# Mutating a nanobody against a MazG catalytic core protein

The target is a protein from Clostridia containing the putative catalytic core domain of the NTP pyrophosphohydrolase MazG.

Target sequence: MDKKSQEFKNLIYDLANGSLDLAHFPVAESKYVENEYEEGKLCSNLYSEMRDAYDRICTRLGKSDQEDRDVEIIINNLLDIGKYLSMKMYDYGYLFSTNKI

Starting nanobody: QVQLVETGGGLVQAGGSLRLSCVASGGTSRINAMGWFRQAPGKERDFVAGIIWSSGLTYYQDSVKGRFTISRDNAKNTVYLQMNSLKPEDTAVYYCKAFLTDRFVPVPLDEVWGRGTLVTVSS

Folding the sequences together gives this model.
């Protein structure tokens, strides 16, 4: 797979986020890309804290379905920003590692 | 909220072909992968084929490699299973499955199944 392709970047992103069922989808690159959401890792801890905080906010607001539109916008927009910047950083890493600048 | 509808099952002679379709609706941006499973009478539900949505990579159970092809149509949120050179042992209810991410973090927390479509391969 072309390592500059969007498909390859999406694959590496999915592996790093632990979002693939590797029992049914034995992606070869999983040997080199760690799941950053494994128990005890930073991203796992931050996700747990974020989920717990969201639940507490919904409880204080009386949200029986444990959902709030404004909190979802905050979380989803930050996740989208992070994904966008991660893809950009991959491209910059590729650019600078090949010494084109 | 994601719903899956399978079509294309039926009765076919050994050596024949069928094409299954699975249309996903609702919350489809959460779909990380899709796949086909099958369950023969008295047996467990077994993986047949799967496709990673973001990359298009495909994976197959050994017994169907070279005979079955999974594909997708992103515009229609549809996954297909082209089944060629069918054998009586392929007789089963075929289920479509969607692997979903958490709506806040791209970690698999959820899965959705279709209702299934029966494939009967006569000898």
């Amino acid at each position: 797979m072309d390592k500059k392709s969007q498909e390859f970047k999406n694959l590496i992103y999915d592996l790093a986020n632990g979002s693939l069922d590797l029992a049914h989808f034995p992606v070869a690159e999983s040997k080199y890309v760690e799941n950053e959401y494994e128990e005890g890792k930073l991203c796992s801890n931050l996700y747990s804290e974020m989920r717990d905080a969201y639940d507490r906010i919904c409880t204080r607001l009386g949200k029986s379905d444990q959902e709030d539109r404004d909190v979802e916008i905050i979380i989803n927009n930050l996740l989208d920003i992070g994904k966008y910047l991660s893809m950009k950083m991959y491209d910059y890493g590729y650019l600078f590692s090949t010494n084109k600048i | 909220q994601v719903q899956l509808v399978e079509t294309g099952g039926g009765l076919v002679q050994a050596g024949g072909s069928l094409r299954l379709s699975c249309v996903a609706s609702g919350g489809t941006s959460r779909i990380n992968a899709m796949g086909w499973f099958r369950q023969a009478p008295g047996k467990e539900r077994d993986f047949v084929a799967g496709i990673i949505w973001s990359s298009g990579l495909t994976y197959y159970q050994d017994s169907v490699k070279g005979r079955f092809t999974i594909s997708r149509d992103n515009a229609k949120n549809t996954v297909y299973l082209q089944m060629n050179s069918l054998k009586p042992e392929d007789t089963a209810v075929y289920y479509c499955k969607a692997f979903l991410t958490d709506r806040f973090v791209p970690v698999p927390l959820d899965e959705v199944w279709g209702r299934g479509t029966l494939v009967t391969v006569s000898s």

The site combines a target loop, from Gly18 to Val27, with nearby helices and a tyrosine-rich surface that includes Tyr37, Tyr47 and Tyr54. Numbering is sequential along each chain and follows no antibody scheme.

All structures and outcomes here are a model's predictions, untested by experiment. Each mutant is built from and compared with the reference, the best nanobody so far.

## 1. Position 99

Q: What does tryptophan in place of Phe99, in CDR3, do?

A: The model finds this mutant more likely to bind, and it becomes the reference. Phenylalanine lies against target Asp21 and Phe25. The larger indole keeps both, reaches target His24 and hydrogen-bonds to Asp21, which probably explains the gain.

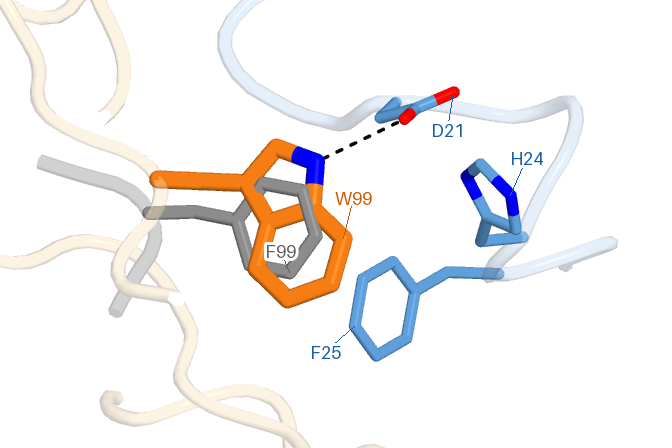
Tryptophan (orange) in place of Phe99 (gray), with target Asp21, His24 and Phe25 in blue. In every panel, a dashed line is a polar contact in that particular model; some don't hold up in repeat predictions, and the text doesn't count them.

## 2. Positions 32 and 99

Q: What about serine in place of Asn32, in CDR1, with tyrosine in place of Trp99?

A: Predicted binding is less likely, so the reference stays. Serine keeps the hydrogen bond to the target's Ser19 backbone but loses the packing there. Tyrosine still bonds to target Asp21 yet misses His24. Either loss could be responsible.

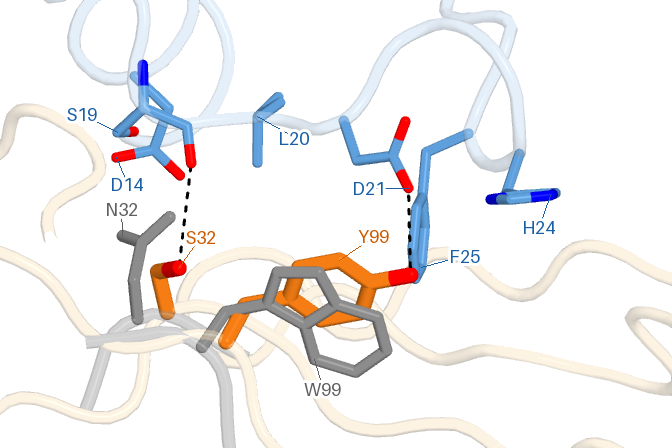
Tyrosine in place of Trp99 and serine in place of Asn32, near target Ser19, Asp21, His24 and Phe25.

## 3. Position 59

Q: How does threonine in place of Tyr59, in CDR2, fare?

A: It is less likely to bind, by the model, and is dropped. Tyrosine spans target Phe25 and Pro26, whereas the shorter threonine reaches only Phe25. Binder Leu57 also loses touch with target Leu11.

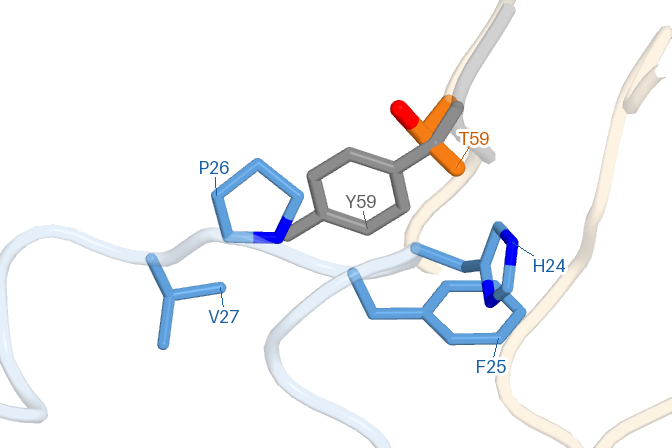
Threonine in place of Tyr59, beside target Phe25, Pro26 and Val27.

## 4. Positions 105 and 108

Q: In CDR3, what follows from alanine in place of Val105 and leucine in place of Pro108?

A: Binding becomes more likely in the model, and both are carried forward. Alanine keeps valine's contacts with target Tyr37 and Tyr47. Proline rests against target Gly18 and Ser19, while leucine meets Ser19 and Asp21 and makes a backbone-to-backbone hydrogen bond with Gly18. Proline has no backbone NH to donate, so gaining one may help, though neither mutation is tested alone.

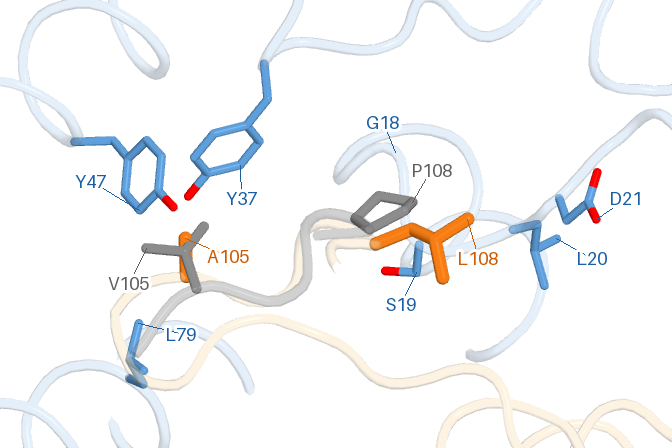
Alanine in place of Val105 and leucine in place of Pro108, with target Gly18, Ser19, Asp21, Tyr37 and Tyr47.

## 5. Position 53

Q: What is the effect of leucine in place of Trp53, in CDR2?

A: The prediction hardly moves, and tryptophan stays. Neither side chain holds a lasting contact with the target, although binder Asn32 loses its packing against target Ser19.

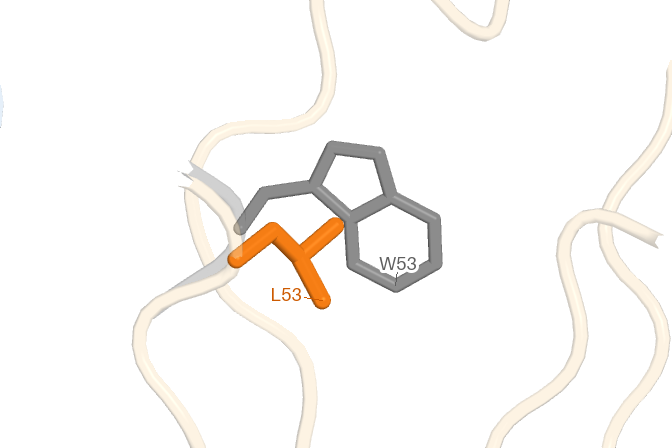
Leucine in place of Trp53, with no target residue near enough to show.

## 6. Positions 51 and 107

Q: How does the model judge leucine in place of both Ile51, in CDR2, and Val107, in CDR3?

A: The mutant is about as likely to bind, and the reference stands. Either residue at 51 only grazes target Phe25. Leu107 keeps target Tyr37 and adds Gly18, while binder Asn32 and Arg103 gain hydrogen bonds to target Asp14 and Tyr54, respectively. These additions bring no evident benefit.

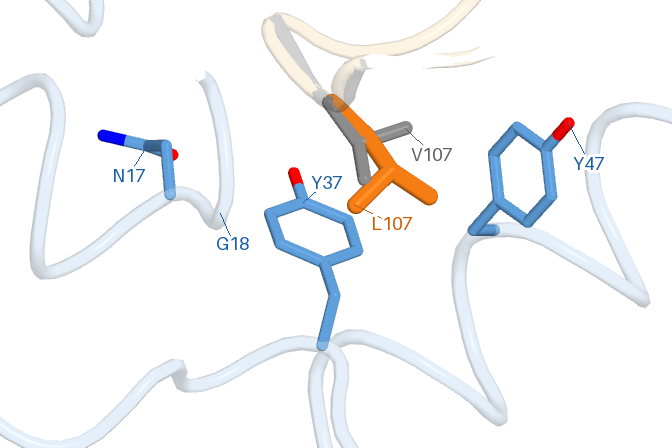
Leucine in place of Val107, near target Gly18, Tyr37 and Tyr47.

## 7. Position 55

Q: What happens with alanine in place of Ser55, in CDR2?

A: The modelled chance of binding is much the same, so serine remains. Serine brushes target Glu7 and Leu11, and alanine settles against Leu11, a nonpolar contact apparently too minor to matter.

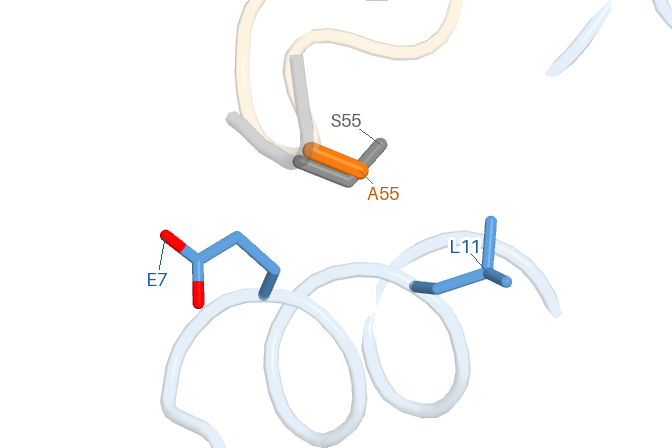
Alanine in place of Ser55, beside target Glu7 and Leu11.

## 8. Positions 54 and 99

Q: What comes of lysine in place of Ser54, in CDR2, with serine in place of Trp99?

A: By the model, binding is far less likely, and both are discarded. Ser54 hydrogen-bonds to target Asp14 and, through its backbone, to Asn10, while lysine merely skims Glu7 and Asn10. Serine at 99 gives up target Asp21, His24 and Phe25. A new salt bridge from binder Lys97 to target Asp21 evidently cannot compensate.

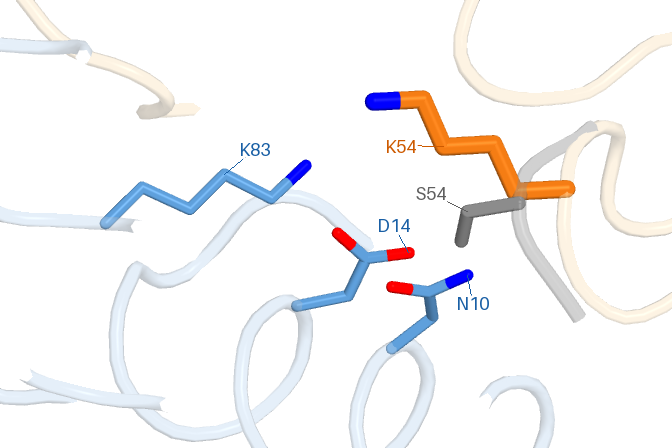
Lysine in place of Ser54, with target Asn10, Asp14 and Lys83.

## 9. Positions 52 and 59

Q: How does CDR2 respond to leucine in place of Ile52 and phenylalanine in place of Tyr59?

A: The pair lowers the predicted likelihood of binding and is not kept. Leucine meets target Leu20 and Phe25, as isoleucine does. Phenylalanine keeps target Phe25 and Pro26 and adds Val27, but loses tyrosine's hydrogen bond to the Pro26 backbone. The missing hydroxyl or the altered branching at 52 could be the cause.

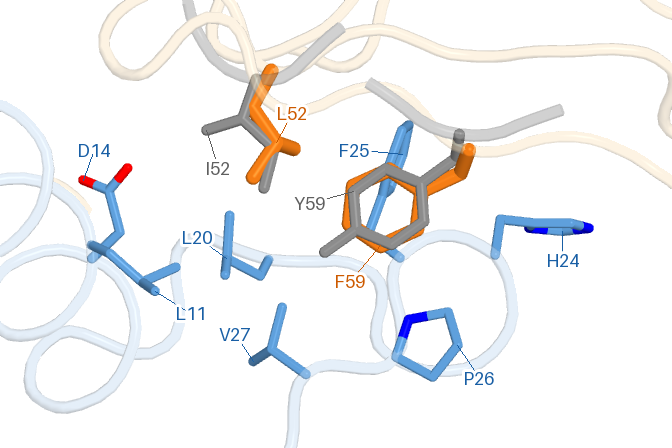
Phenylalanine in place of Tyr59 and leucine in place of Ile52, with target Leu20, Phe25, Pro26 and Val27.

## 10. Positions 32 and 109

Q: What does serine in place of Asn32 do alongside valine in place of Leu109, in CDR3?

A: This mutant is more likely to bind, by the model, and becomes the reference. Serine now keeps both the hydrogen bond and the packing at target Ser19, which binder Thr101 also meets. Leu109 has no lasting contact, and valine only brushes target Tyr47. These small shifts do not clearly explain the gain.

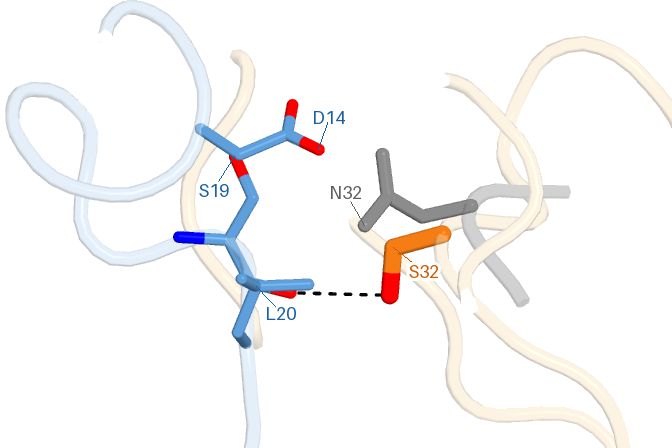
Serine in place of Asn32, near target Asp14, Ser19 and Leu20.

## 11. Positions 54 and 106

Q: What about arginine in place of Ser54, with leucine in place of Pro106, in CDR3?

A: The model sees little difference, and neither is adopted. Arginine keeps serine's contacts with target Asn10 and turns the Asp14 hydrogen bond into a salt bridge. Leucine retains target Tyr13, Asn17 and the backbone bond to Ser19, but loses Tyr37. The effects may be small or may cancel.

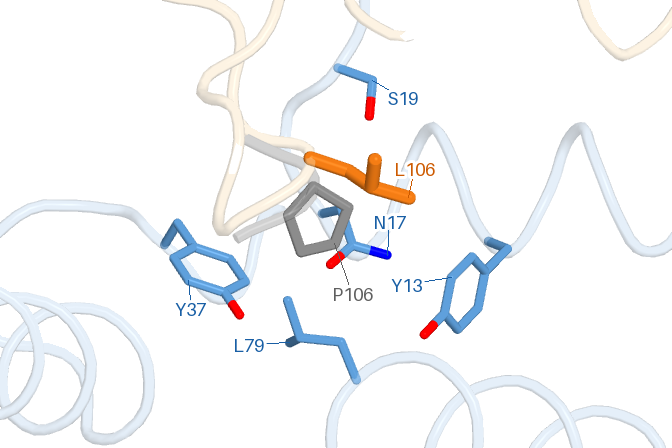
Leucine in place of Pro106, among target Tyr13, Asn17, Ser19 and Tyr37.

## 12. Position 50

Q: How does arginine in place of Gly50, in CDR2, fare?

A: It makes predicted binding far less likely, so glycine stays. Glycine scarcely reaches target Phe25. Arginine presses against His24 and Phe25 and bonds to the His24 backbone, but binder framework residues Phe37 and Phe47 lose their contact with His24. The long side chain probably crowds them away from the loop.

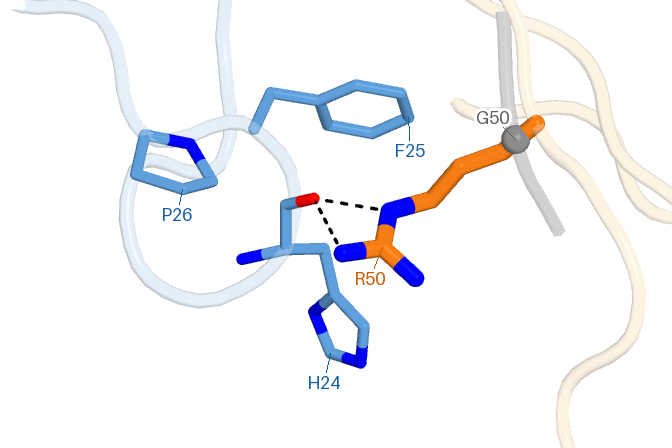
Arginine in place of Gly50, beside target His24, Phe25 and Pro26.

## 13. Position 106

Q: What does arginine in place of Pro106 do?

A: Binding is about equally likely in the model, and proline is retained. Arginine preserves the contacts with target Tyr13, Asn17 and Ser19, trades Tyr37 for Leu79 and forms a salt bridge with Asp80. The cost of stripping water from the charges may offset their attraction.

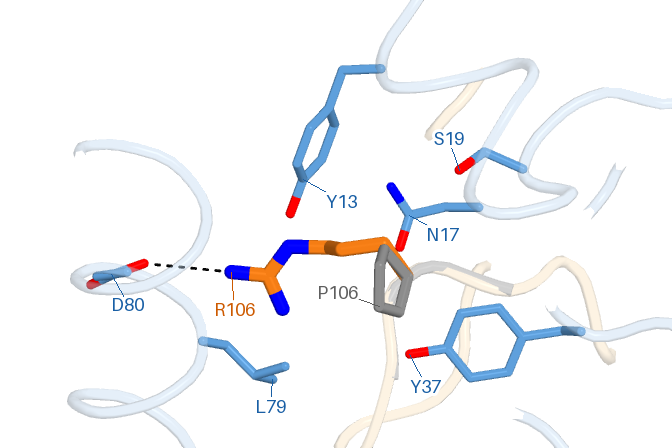
Arginine in place of Pro106, with target Tyr13, Asn17, Tyr37, Leu79 and Asp80.

## 14. Positions 50 and 54

Q: What follows from lysine in place of Gly50 and threonine in place of Ser54?

A: The model rates this mutant far less likely to bind, and it is set aside. Threonine reproduces serine's contacts. Lysine, like arginine, engages target His24 and Phe25 while binder Phe37 and Phe47 lose His24. Binder Trp99 also loses its bond to target Asp21. Position 50 is the likelier cause.

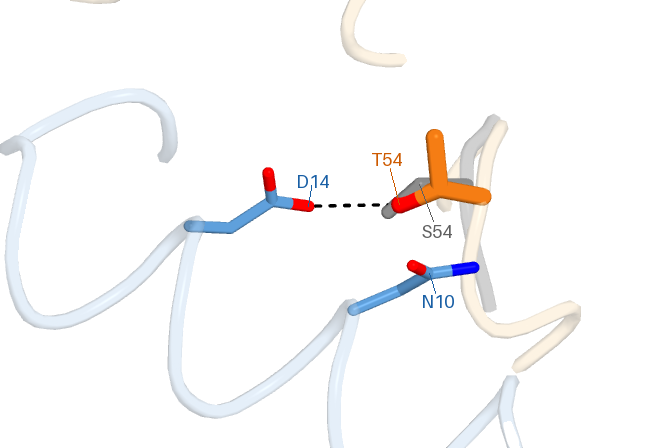
Threonine in place of Ser54, beside target Asn10 and Asp14.

## 15. Position 59

Q: What is the effect of aspartate in place of Tyr59?

A: The computed likelihood of binding falls, and tyrosine stays. Its ring covers target Phe25 and Pro26, whereas aspartate only grazes His24 and Pro26. As with threonine, a short polar side chain seems unable to cover this nonpolar patch.

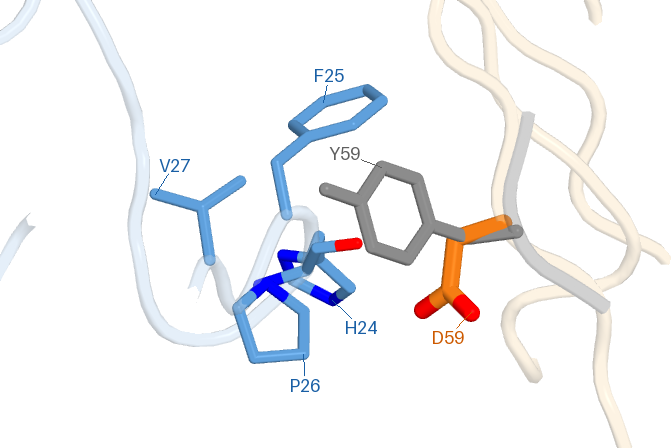
Aspartate in place of Tyr59, near target His24, Phe25 and Pro26.

## 16. Positions 32 and 108

Q: What happens with glycine in place of Ser32 and arginine in place of Leu108?

A: Together they make binding less likely, by the model, and the reference holds. Glycine gives up serine's hold on target Ser19, and binder Thr101 and Pro106 lose their contacts there too. Arginine keeps the backbone bond to target Gly18 and the packing against Ser19 and Asp21, but loses Leu20. Either mutation may loosen the fit around this loop.

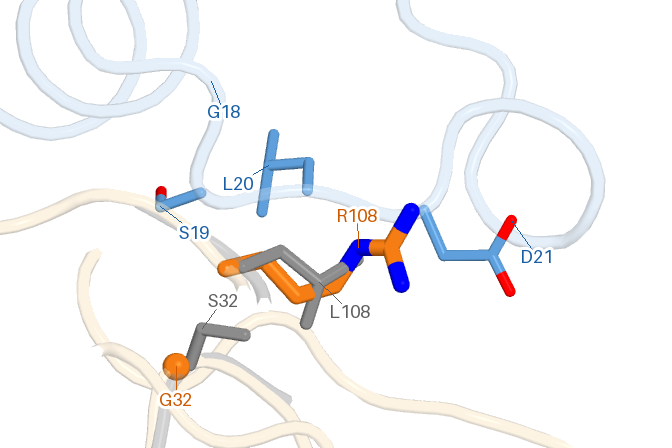
Arginine in place of Leu108 and glycine in place of Ser32, along target Gly18 to Asp21.

## 17. Positions 99 and 107

Q: How do methionine in place of Trp99 and leucine in place of Val107 fare?

A: The mutant is predicted less likely to bind and is not kept. Methionine touches target Asp21 and Phe25 but loses His24 and the Asp21 hydrogen bond. Leu107 again adds target Gly18. Since it was part of a neutral pair in mutant 6, suspicion falls on methionine.

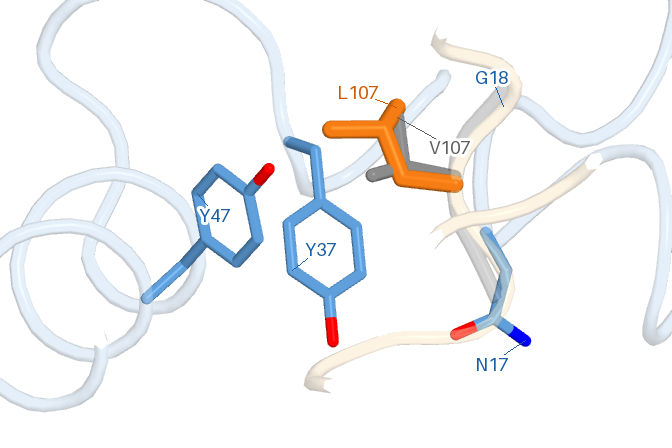
Leucine in place of Val107, with target Asn17, Gly18, Tyr37 and Tyr47.

## What this target wants

The best design is mutant 10, which carries Ser32, Trp99, Ala105, Leu108 and Val109. The model is confident in its interface and finds it far more likely to bind than the starting nanobody.

Final sequence: QVQLVETGGGLVQAGGSLRLSCVASGGTSRISAMGWFRQAPGKERDFVAGIIWSSGLTYYQDSVKGRFTISRDNAKNTVYLQMNSLKPEDTAVYYCKAWLTDRFAPVLVDEVWGRGTLVTVSS

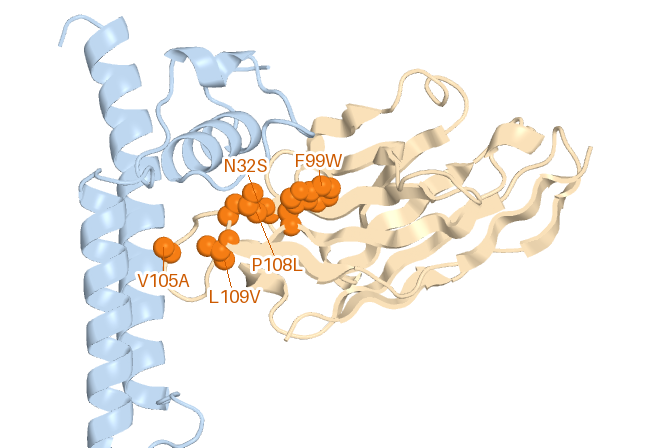
The final complex, with the target pale blue, the binder pale orange and side chains that differ from the start as orange spheres.

The predictions favor aromatic and nonpolar cover over target His24, Phe25 and Pro26, supplied by binder Phe37, Phe47, Ile52, Tyr59 and Trp99. Of the residues tried at 99, only tryptophan both reaches target His24 and bonds to Asp21. Along target Gly18 and Ser19, they favor a small hydrogen-bonding side chain at binder position 32 and leucine at 108, though this evidence comes from paired mutations.

Elsewhere, binder Ser54 bonds to target Asn10 and Asp14, binder Asp102 bonds to target Tyr47, and binder Arg103 pairs with target Glu67 and Glu72. Nonpolar binder residues 104 to 107 cover the target's tyrosines. Positions 53, 55 and 106 tolerate the substitutions tried.

The predictions argue against long, positively charged side chains at binder position 50, short polar ones at 59 and, from paired mutations, smaller ones at 99. Added contacts are no assurance of better predicted binding, least of all when they cost the framework its hold on target His24.